A loop tryptophan is the most distinctive residue of this site on the major tail shaft protein. It shares the surface with acidic patches, a strand bearing an arginine and a phenylalanine, and the C-terminal tail. The binder is a 71-residue miniprotein that meets the site with two helices.

Target sequence: MRQKNAKRRHFVAPWTSDDKKPAEEDYLPLAKWIPTIEDDSDEDTDDYGDYAGDGANRTILNGRSEKWNFEGTYDPEDKAQKLIADMKRVTTDDGRKLWHKIIETNGTTVEGVAAAMEIKAGSGDATDYEEFSGHLDYVRTPEVTPSVLK

Starting binder: SNYTKEELRQLAWLQFDDRMMEQIDSAAEELEAQGIKKGSPAFLAGMRKVMDQIYEERGRVHKAVEAFLAQ

Here is the predicted structure of the unmutated complex.
């Protein structure tokens, strides 16, 4: 019996262009040895009073930035980590892009293009079991697809 | 009430993704129950074995789904 929402599931896939969505087989899971993937998104909002003369306060959304922080243990042979880790020294905007898919607990799928930033992957004199961390910053509003269950 | 081919593809992958995540969670829990610390070499080796099996199964699922939908 489910007592809490199931954990959100995260996947990444290579990006070549915005027009070429990954096939499902291209998506690589960001798995359990990366125990922390947290929403660090921000919204820019304003409140207005007296809208259209009715005197009610209304909140509007001026903008939203979506960011997901991840943190775990580096495994250079994990395919999802390798995809991200290979971007560590890339200085071009397009070279940092990847597709990020989230399957929400209700089955809703979120799919977006993100830039991998502040990547730490086995730096320095450390062993193969060093930190793996960074964040995925969406470059635009992701696509949201409702669960296919009817 | 009828599913399109694209909806059937998405449903098949959603079901596979659910099973995959259960396998990952279960494997990690079993390793920790054996006293293998998260992040240790033994933990990472055990999790890699599970991920290798999952990636092989993904290839089989892809072929099966596309063959079924091509009928």
């Amino acid at each position: 019996m489910r007592q809490k929402n199931a954990k959100r599931r995260h996947f990444v896939a290579p990006w070549t262009s915005d027009d070429k969505k990954p096939a499902e087989e291209d998506y690589l899971p960001l798995a359990k040895w990366i125990p922390t993937i947290e929403d660090d998104s921000d919204e820019d909002t304003d409140d207005y009073g007296d809208y259209a003369g009715d005197g009610a306060n209304r909140t509007i959304l001026n903008g939203r930035s979506e960011k997901w922080n991840f943190e775990g243990t580096y495994d250079p042979e994990d395919k999802a980590q390798k995809l991200i880790a290979d971007m560590k020294r890339v200085t071009t905007d397009d070279g940092r892009k990847l597709w990020h898919k989230i399957i929400e607990t209700n089955g809703t799928t979120v799919e977006g293009v993100a830039a991998a930033m502040e990547i730490k992957a086995g730096s320095g004199d450390a062993t193969d079991y060093e930190e793996f961390s960074g964040h995925l910053d969406y470059v635009r509003t992701p696509e949201v697809t409702p669960s296919v269950l009817k | 009430s009828n599913y399109t081919k694209e909806e059937l593809r998405q449903l098949a992958w959603l079901q596979f993704d659910d099973r995959m995540m259960e396998q990952i969670d279960s494997a990690a829990e079993e390793l920790e129950a054996q006293g293998i610390k998260k992040g240790s070499p033994a933990f990472l080796a055990g999790m890699r074995k599970v991920m290798d099996q999952i990636y092989e199964e993904r290839g089989r699922v892809h072929k099966a789904v596309e063959a079924f939908l091509a009928q």

All structures are predicted, and each effect comes from comparing modelled interfaces, not from measurement. Each candidate is built on and judged against the incumbent, the best design so far, and its swaps carry forward only if it replaces that design.

## Candidate 1: Met21Asp

In this model, Met21Asp appears to leave the binder no better or worse at binding. Binder Met21, in helix 1, rests against target Arg9. Aspartate keeps that contact and adds a salt bridge, whose benefit may be offset by the cost of stripping water from the charges. The starting design remains the incumbent.

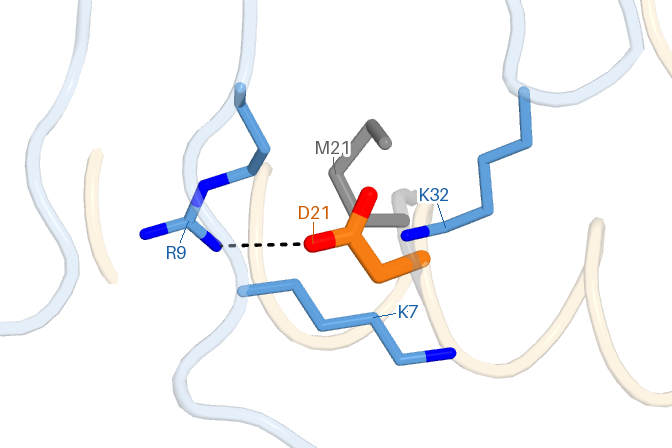
Met21Asp with target Lys7, Arg9 and Lys32, showing the old side chain in gray, the new in orange and target residues in blue. These views use one predicted model apiece and draw its polar contacts as dashes; the discussion ignores those that don't recur across predictions.

## Candidate 2: Tyr55Trp

Under Tyr55Trp, predicted affinity moves downward. Binder Tyr55, in helix 2, nestles against target Leu28, Pro29 and Lys79. The variant cannot be placed reliably, which suggests that the larger indole fits this surface poorly.

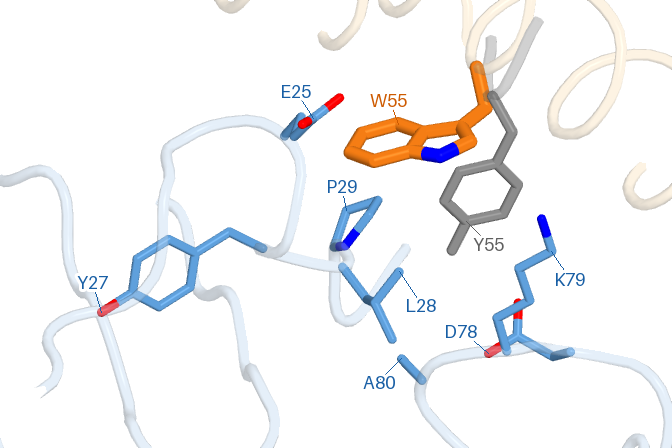
Tyr55Trp overlaid on the earlier pose, with target Leu28, Pro29 and Lys79.

## Candidate 3: Met21Arg/Arg58Gln

As far as modelled binding goes, Met21Arg/Arg58Gln is detrimental. Binder Arg58, in helix 2, hydrogen-bonds to the backbone of target Glu24 and Tyr27 and touches Glu25. Glutamine removes a positive charge from this acidic patch, while binder Arg21 would put one beside target Arg9. Either could hurt, and no dependable complex emerges.

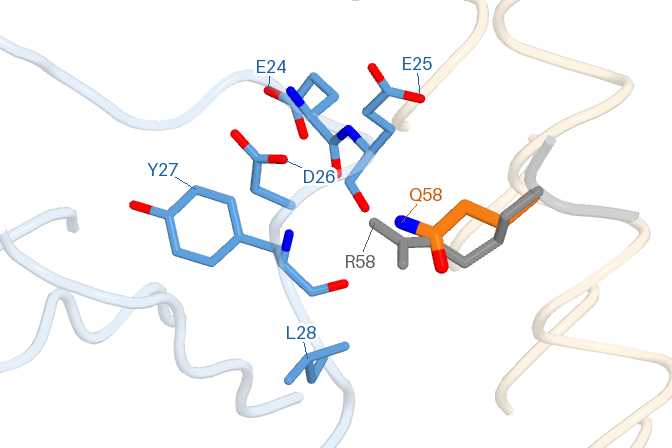
Arg58Gln overlaid on the earlier pose, with target Glu24, Glu25 and Tyr27.

## Candidate 4: Gln10Glu/Arg58Met

For Gln10Glu/Arg58Met, the computed change in binding is a decrease. Binder Gln10, in helix 1, lies against target Val148 in the tail. Methionine at binder position 58 is long but offers the acidic patch neither charge nor hydrogen-bond donors. The new contacts are uncertain, and this pair alone cannot apportion the loss.

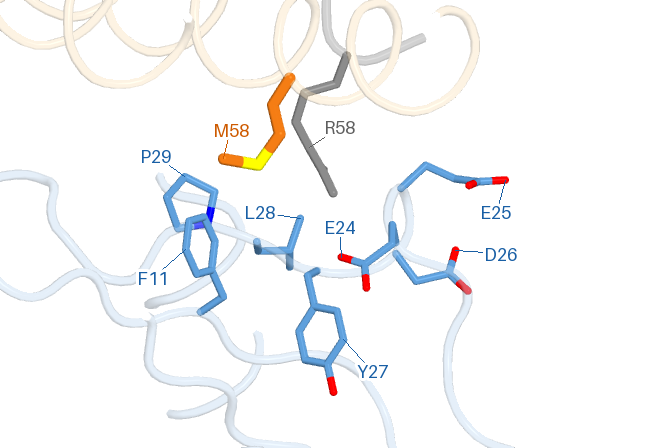
Arg58Met with target Glu24, Glu25, Asp26 and Tyr27.

## Candidate 5: Gln10Glu/Met21Asp

The Gln10Glu/Met21Asp variant looks like an even trade in the prediction. Binder Glu10 hydrogen-bonds to target Ser147 and the Val148 backbone, and binder Asp21 engages target Asn5 and Arg9. However, helix 1 loses some packing against target Phe11, Ile103 and Val148, perhaps cancelling the gains. Because Gln10Glu is tolerated here, Arg58Met is the likelier liability in candidate 4.

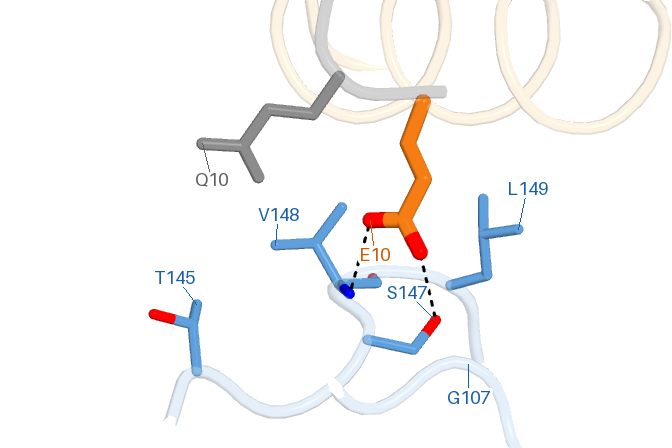
Gln10Glu with target Ser147, Val148 and Leu149.

## Candidate 6: Phe43Trp/Arg58Lys

In this model, Phe43Trp/Arg58Lys appears to leave the binder better at binding. Binder position 43, in helix 2, keeps its contact with target Trp33, now through a larger ring. Binder Lys58 stays positive and bonds to the backbone of target Glu25 and Tyr27, where arginine reaches Glu24 and Tyr27. Contacts with the target's tail and Tyr129 also appear elsewhere. Neither swap can be credited alone, and both pass into the new incumbent.

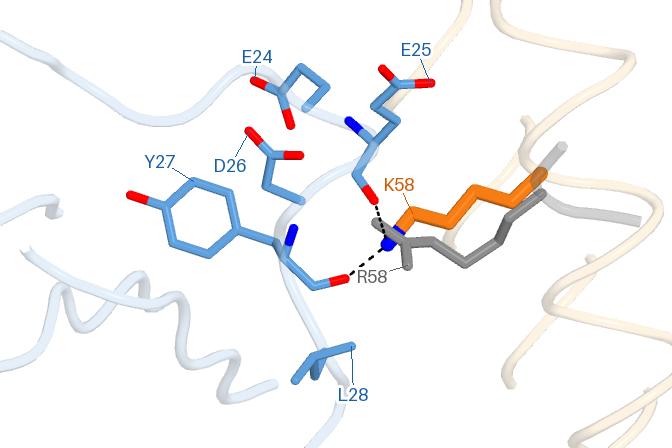
Arg58Lys with target Glu24, Glu25 and Tyr27.

## Candidate 7: Met51Gly

Under Met51Gly, expected affinity falls. Binder Met51, in helix 2, spans target Pro29 and Trp33. Glycine removes that nonpolar side chain and tends to loosen helices, and either effect could explain why the variant finds no settled position.

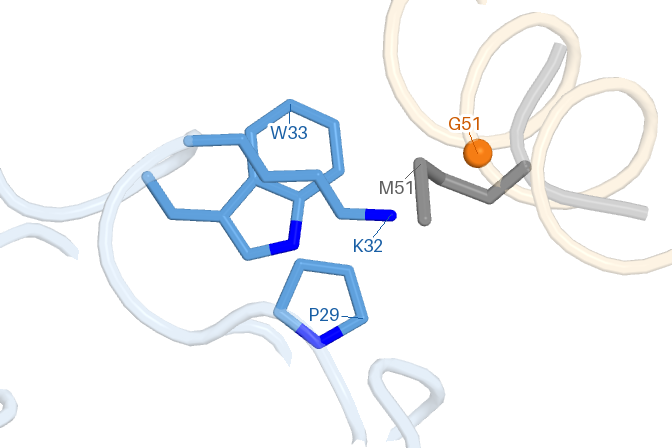
Met51Gly with target Pro29, Lys32 and Trp33.

## Candidate 8: Ile24Met

For predicted binding, Ile24Met is neutral. Binder Ile24, in helix 1, touches target Ala31 and Lys32, whereas methionine reaches Lys32 and Trp33. Some contacts with target Val148 and Tyr129 lapse elsewhere. One nonpolar side chain seems to serve as well as the other, and the incumbent stands.

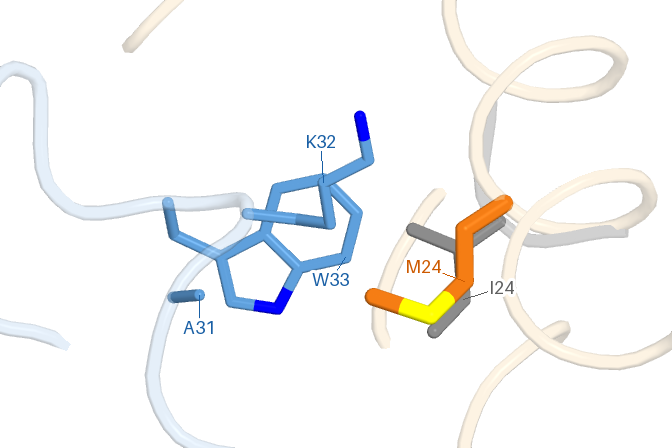
Ile24Met with target Ala31, Lys32 and Trp33.

## Candidate 9: Asp18Tyr/Tyr55Gln

Asp18Tyr/Tyr55Gln gives a large computed decrease in binding. Binder Asp18, in helix 1, forms a salt bridge with target Arg9 that tyrosine cannot reproduce. The second swap takes the aromatic ring away from target Leu28 and Pro29. The model cannot dock the variant convincingly, plausibly because each helix loses an anchor.

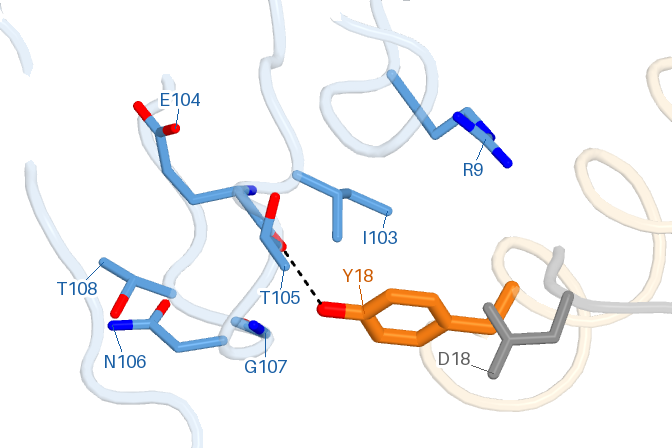
Asp18Tyr with target Arg9, Ile103 and Gly107.

## Candidate 10: Trp13Arg/Lys58Tyr

The Trp13Arg/Lys58Tyr variant looks like a long step backward in the prediction. Binder Trp13, in helix 1, lies across target Glu24 and Glu25, in the patch that binder Lys58 also engages. Exchanging their aromatic and cationic roles yields no trustworthy complex, suggesting that it matters where each chemistry sits.

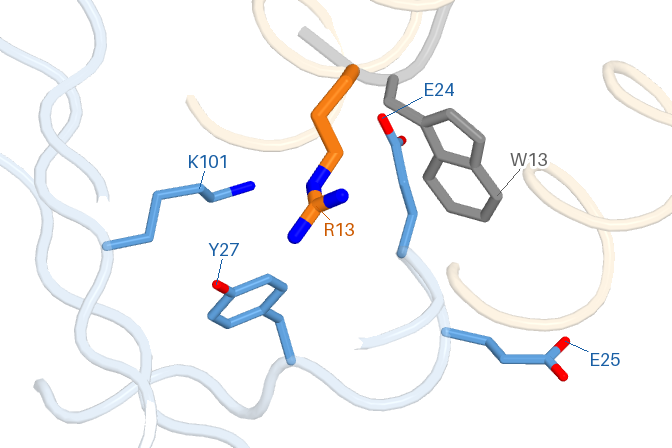
Trp13Arg with target Glu24, Glu25, Tyr27 and Lys101.

## Candidate 11: Glu7Val

In this model, Glu7Val appears to leave the binder worse at binding. Binder Glu7, early in helix 1, touches target Val148. Valine might seem a natural partner, yet the variant's placement is unresolved. The old contact does not explain this, although valine's low helix propensity may contribute.

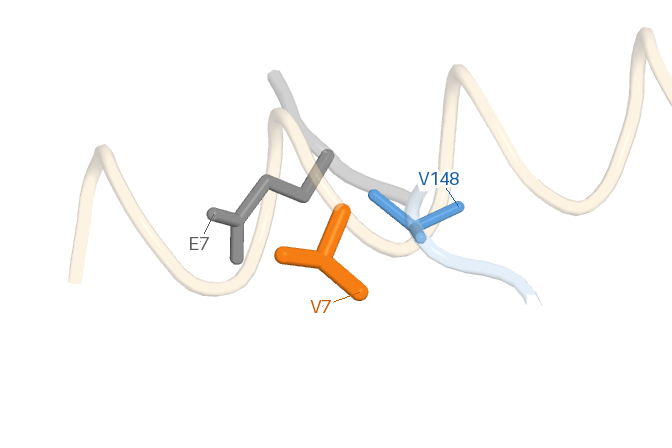
Glu7Val with target Val148.

## Candidate 12: Gln10Met/Leu44Ala

Under Gln10Met/Leu44Ala, modelled affinity declines. In the incumbent, binder Gln10 meets target Val148, and binder Leu44, in helix 2, meets target Asp75. Methionine gives up a polar amide and alanine has little reach. Without a reliable structure or either swap alone, the cause stays open.

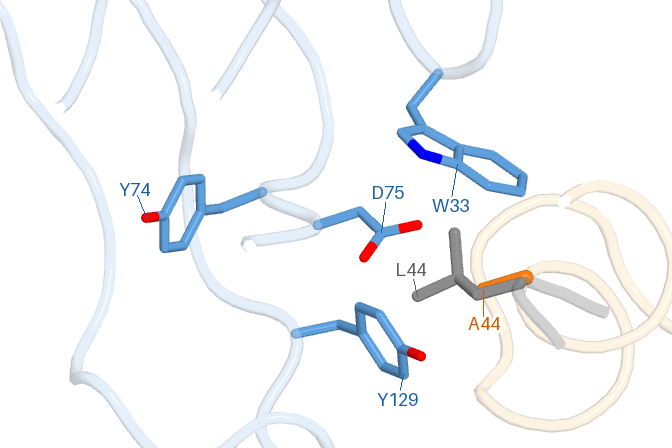
Leu44Ala with target Trp33, Tyr74, Asp75 and Tyr129.

## Candidate 13: Pro41Leu/Met47Phe

As far as predicted binding goes, Pro41Leu/Met47Phe is strongly detrimental. In helix 2, binder Pro41 contacts target Tyr129 and binder Met47 contacts target Trp33. The variant has no clear bound arrangement. A rigid ring may crowd the tryptophan where methionine can bend, or losing proline may alter the start of the helix.

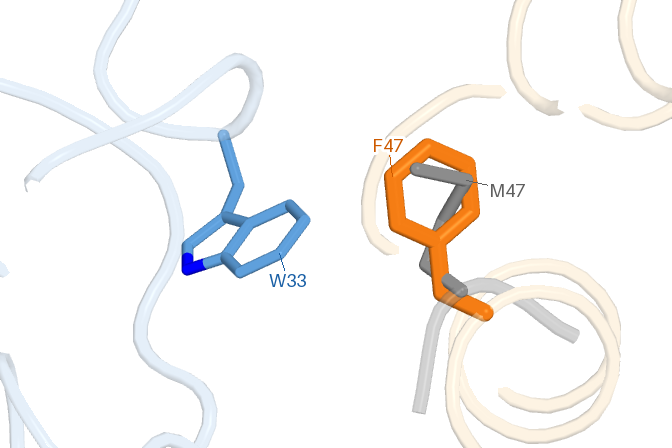
Met47Phe overlaid on the earlier pose, with target Trp33.

## Candidate 14: Asp25Leu/Tyr55Met

For Asp25Leu/Tyr55Met, the computed change in binding is a steep decrease. Binder Asp25, in helix 1, has no consistent partner, while binder Tyr55 covers target Leu28, Pro29 and Lys79. No new contacts can be assigned. Loss of the tyrosine is the more obvious suspect, though leucine could also disturb the binder's own fold.

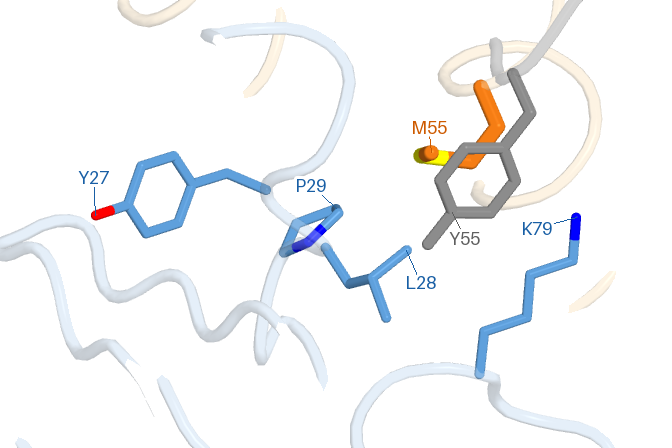
Tyr55Met with target Tyr27, Leu28, Pro29 and Lys79.

## Candidate 15: Asp17Ser

The Asp17Ser variant looks like a large improvement in the prediction. Binder Asp17, in helix 1, holds a negative charge against nonpolar target Phe11 and Ile103 and close to acidic Glu24. Serine keeps the Phe11 contact and hydrogen-bonds to target Arg9, probably relieving both repulsion and the cost of burying a charge. The binder's N-terminus also gains contacts with target Lys150, while some with Ile103, Val148 and Leu149 lapse. This candidate becomes the incumbent.

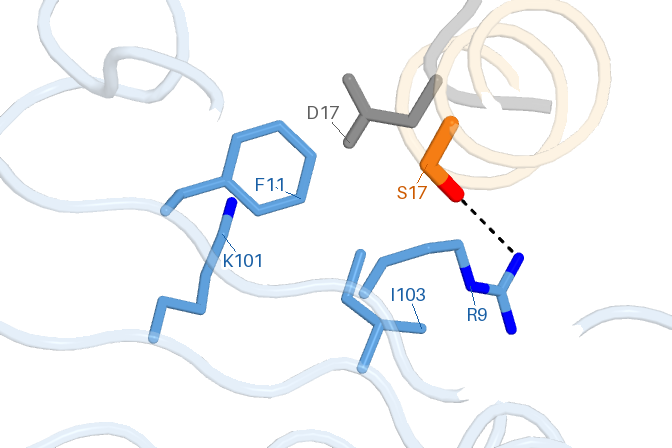
Asp17Ser with target Arg9, Phe11, Lys101 and Ile103.

## Candidate 16: Gly39Pro/Lys58Gln

In this model, Gly39Pro/Lys58Gln appears to weaken binding. Binder Gly39, in a loop, only grazes target Thr73, whereas proline sits against Thr73 and Tyr129. Binder Gln58 keeps the backbone bond to target Tyr27 but loses the one to Glu25, along with the charge. Packing against target Leu28 and Trp33 also thins, and the losses seem to outweigh the added contacts.

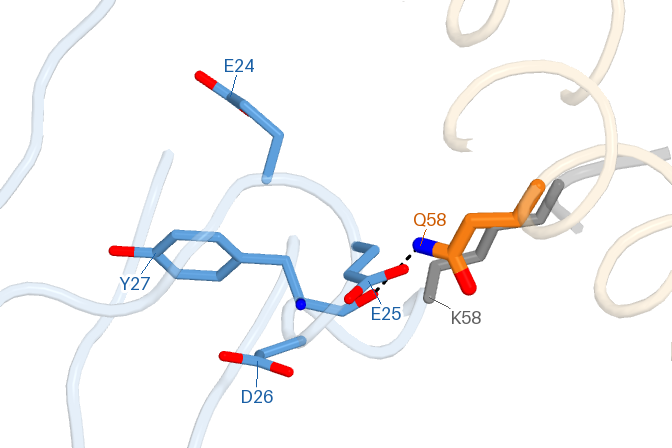
Lys58Gln with target Glu24, Glu25, Asp26 and Tyr27.

## Candidate 17: Trp13Phe/Gly59Arg

Under Trp13Phe/Gly59Arg, predicted affinity drops. The smaller ring at binder position 13 keeps target Glu24 but trades Glu25 for Phe11 and Ile103, and the binder's N-terminus releases target Lys150. Binder position 59, in helix 2, has no stable contact before or after, so the ring change is the likelier cause, though it is not isolated.

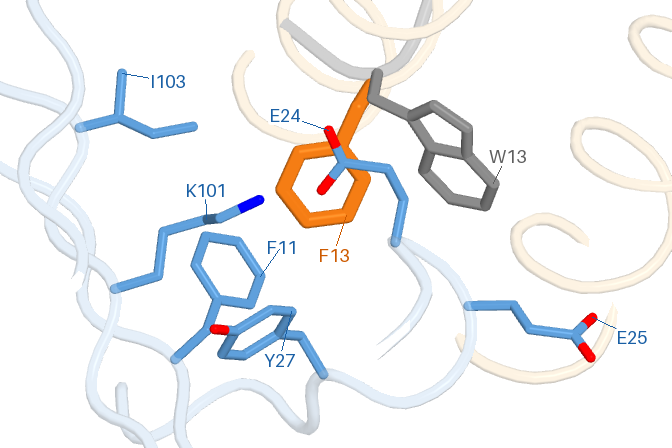
Trp13Phe with target Phe11, Glu24, Glu25 and Ile103.

## Candidate 18: Leu44Met

For modelled binding, Leu44Met is neutral. Binder Leu44 now rests against target Thr73, and methionine keeps that contact while also reaching Trp33. A nonpolar side chain of similar size apparently suffices, and the incumbent is retained.

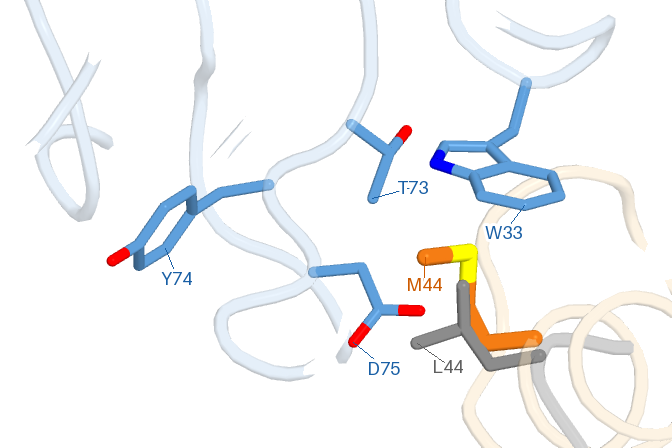
Leu44Met with target Trp33, Thr73, Tyr74 and Asp75.

## The final design and the target's preferences

The best design overall is candidate 15, which carries Asp17Ser/Phe43Trp/Arg58Lys. It is predicted to bind far better than the start, and its interface is modelled with confidence.

Final binder: SNYTKEELRQLAWLQFSDRMMEQIDSAAEELEAQGIKKGSPAWLAGMRKVMDQIYEEKGRVHKAVEAFLAQ

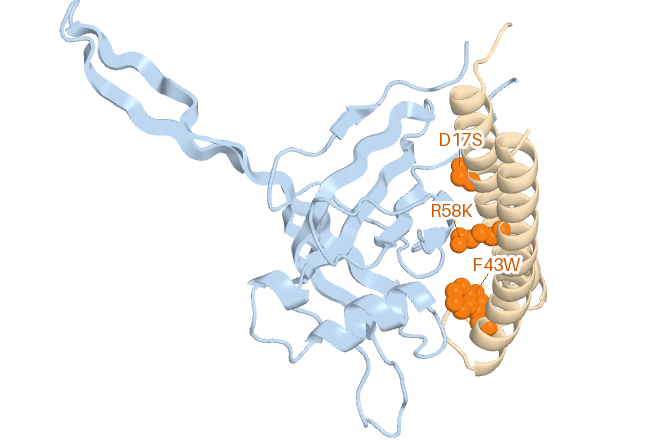
The final complex, with the target in pale blue, the binder in pale orange and side chains that differ from the start as orange spheres.

Along helix 1, the predictions favor a small, uncharged hydrogen-bonding residue at position 17, facing target Arg9 and Phe11. This is the only gain traced to a single swap. They also support keeping binder Asp18 paired with target Arg9 and binder Trp13 across target Glu24 and Glu25, although that evidence comes from paired swaps. Binder Tyr3, Glu7, Gln10, Leu11 and Leu14 hold the target's tail, where Glu7 forms a salt bridge with target Lys150.

Along helix 2, the predictions favor methionine at position 51 against target Trp33, tyrosine at 55 over target Leu28, Pro29 and Lys79, and a positively charged donor at 58 for the backbone of the acidic patch. Every candidate lacking that tyrosine or that charge fares worse, though the charge is never removed alone. Binder Arg48 pairs with target Asp75 and Glu77 but is untested. Binder Trp43 shows no contact in the final model, so its contribution is uncertain.

Binder positions 21, 24 and 44 accept some substitution without predicted gain. The predictions argue against aspartate at 17, valine at 7, glycine at 51, replacing Tyr55 and removing the positive charge at 58.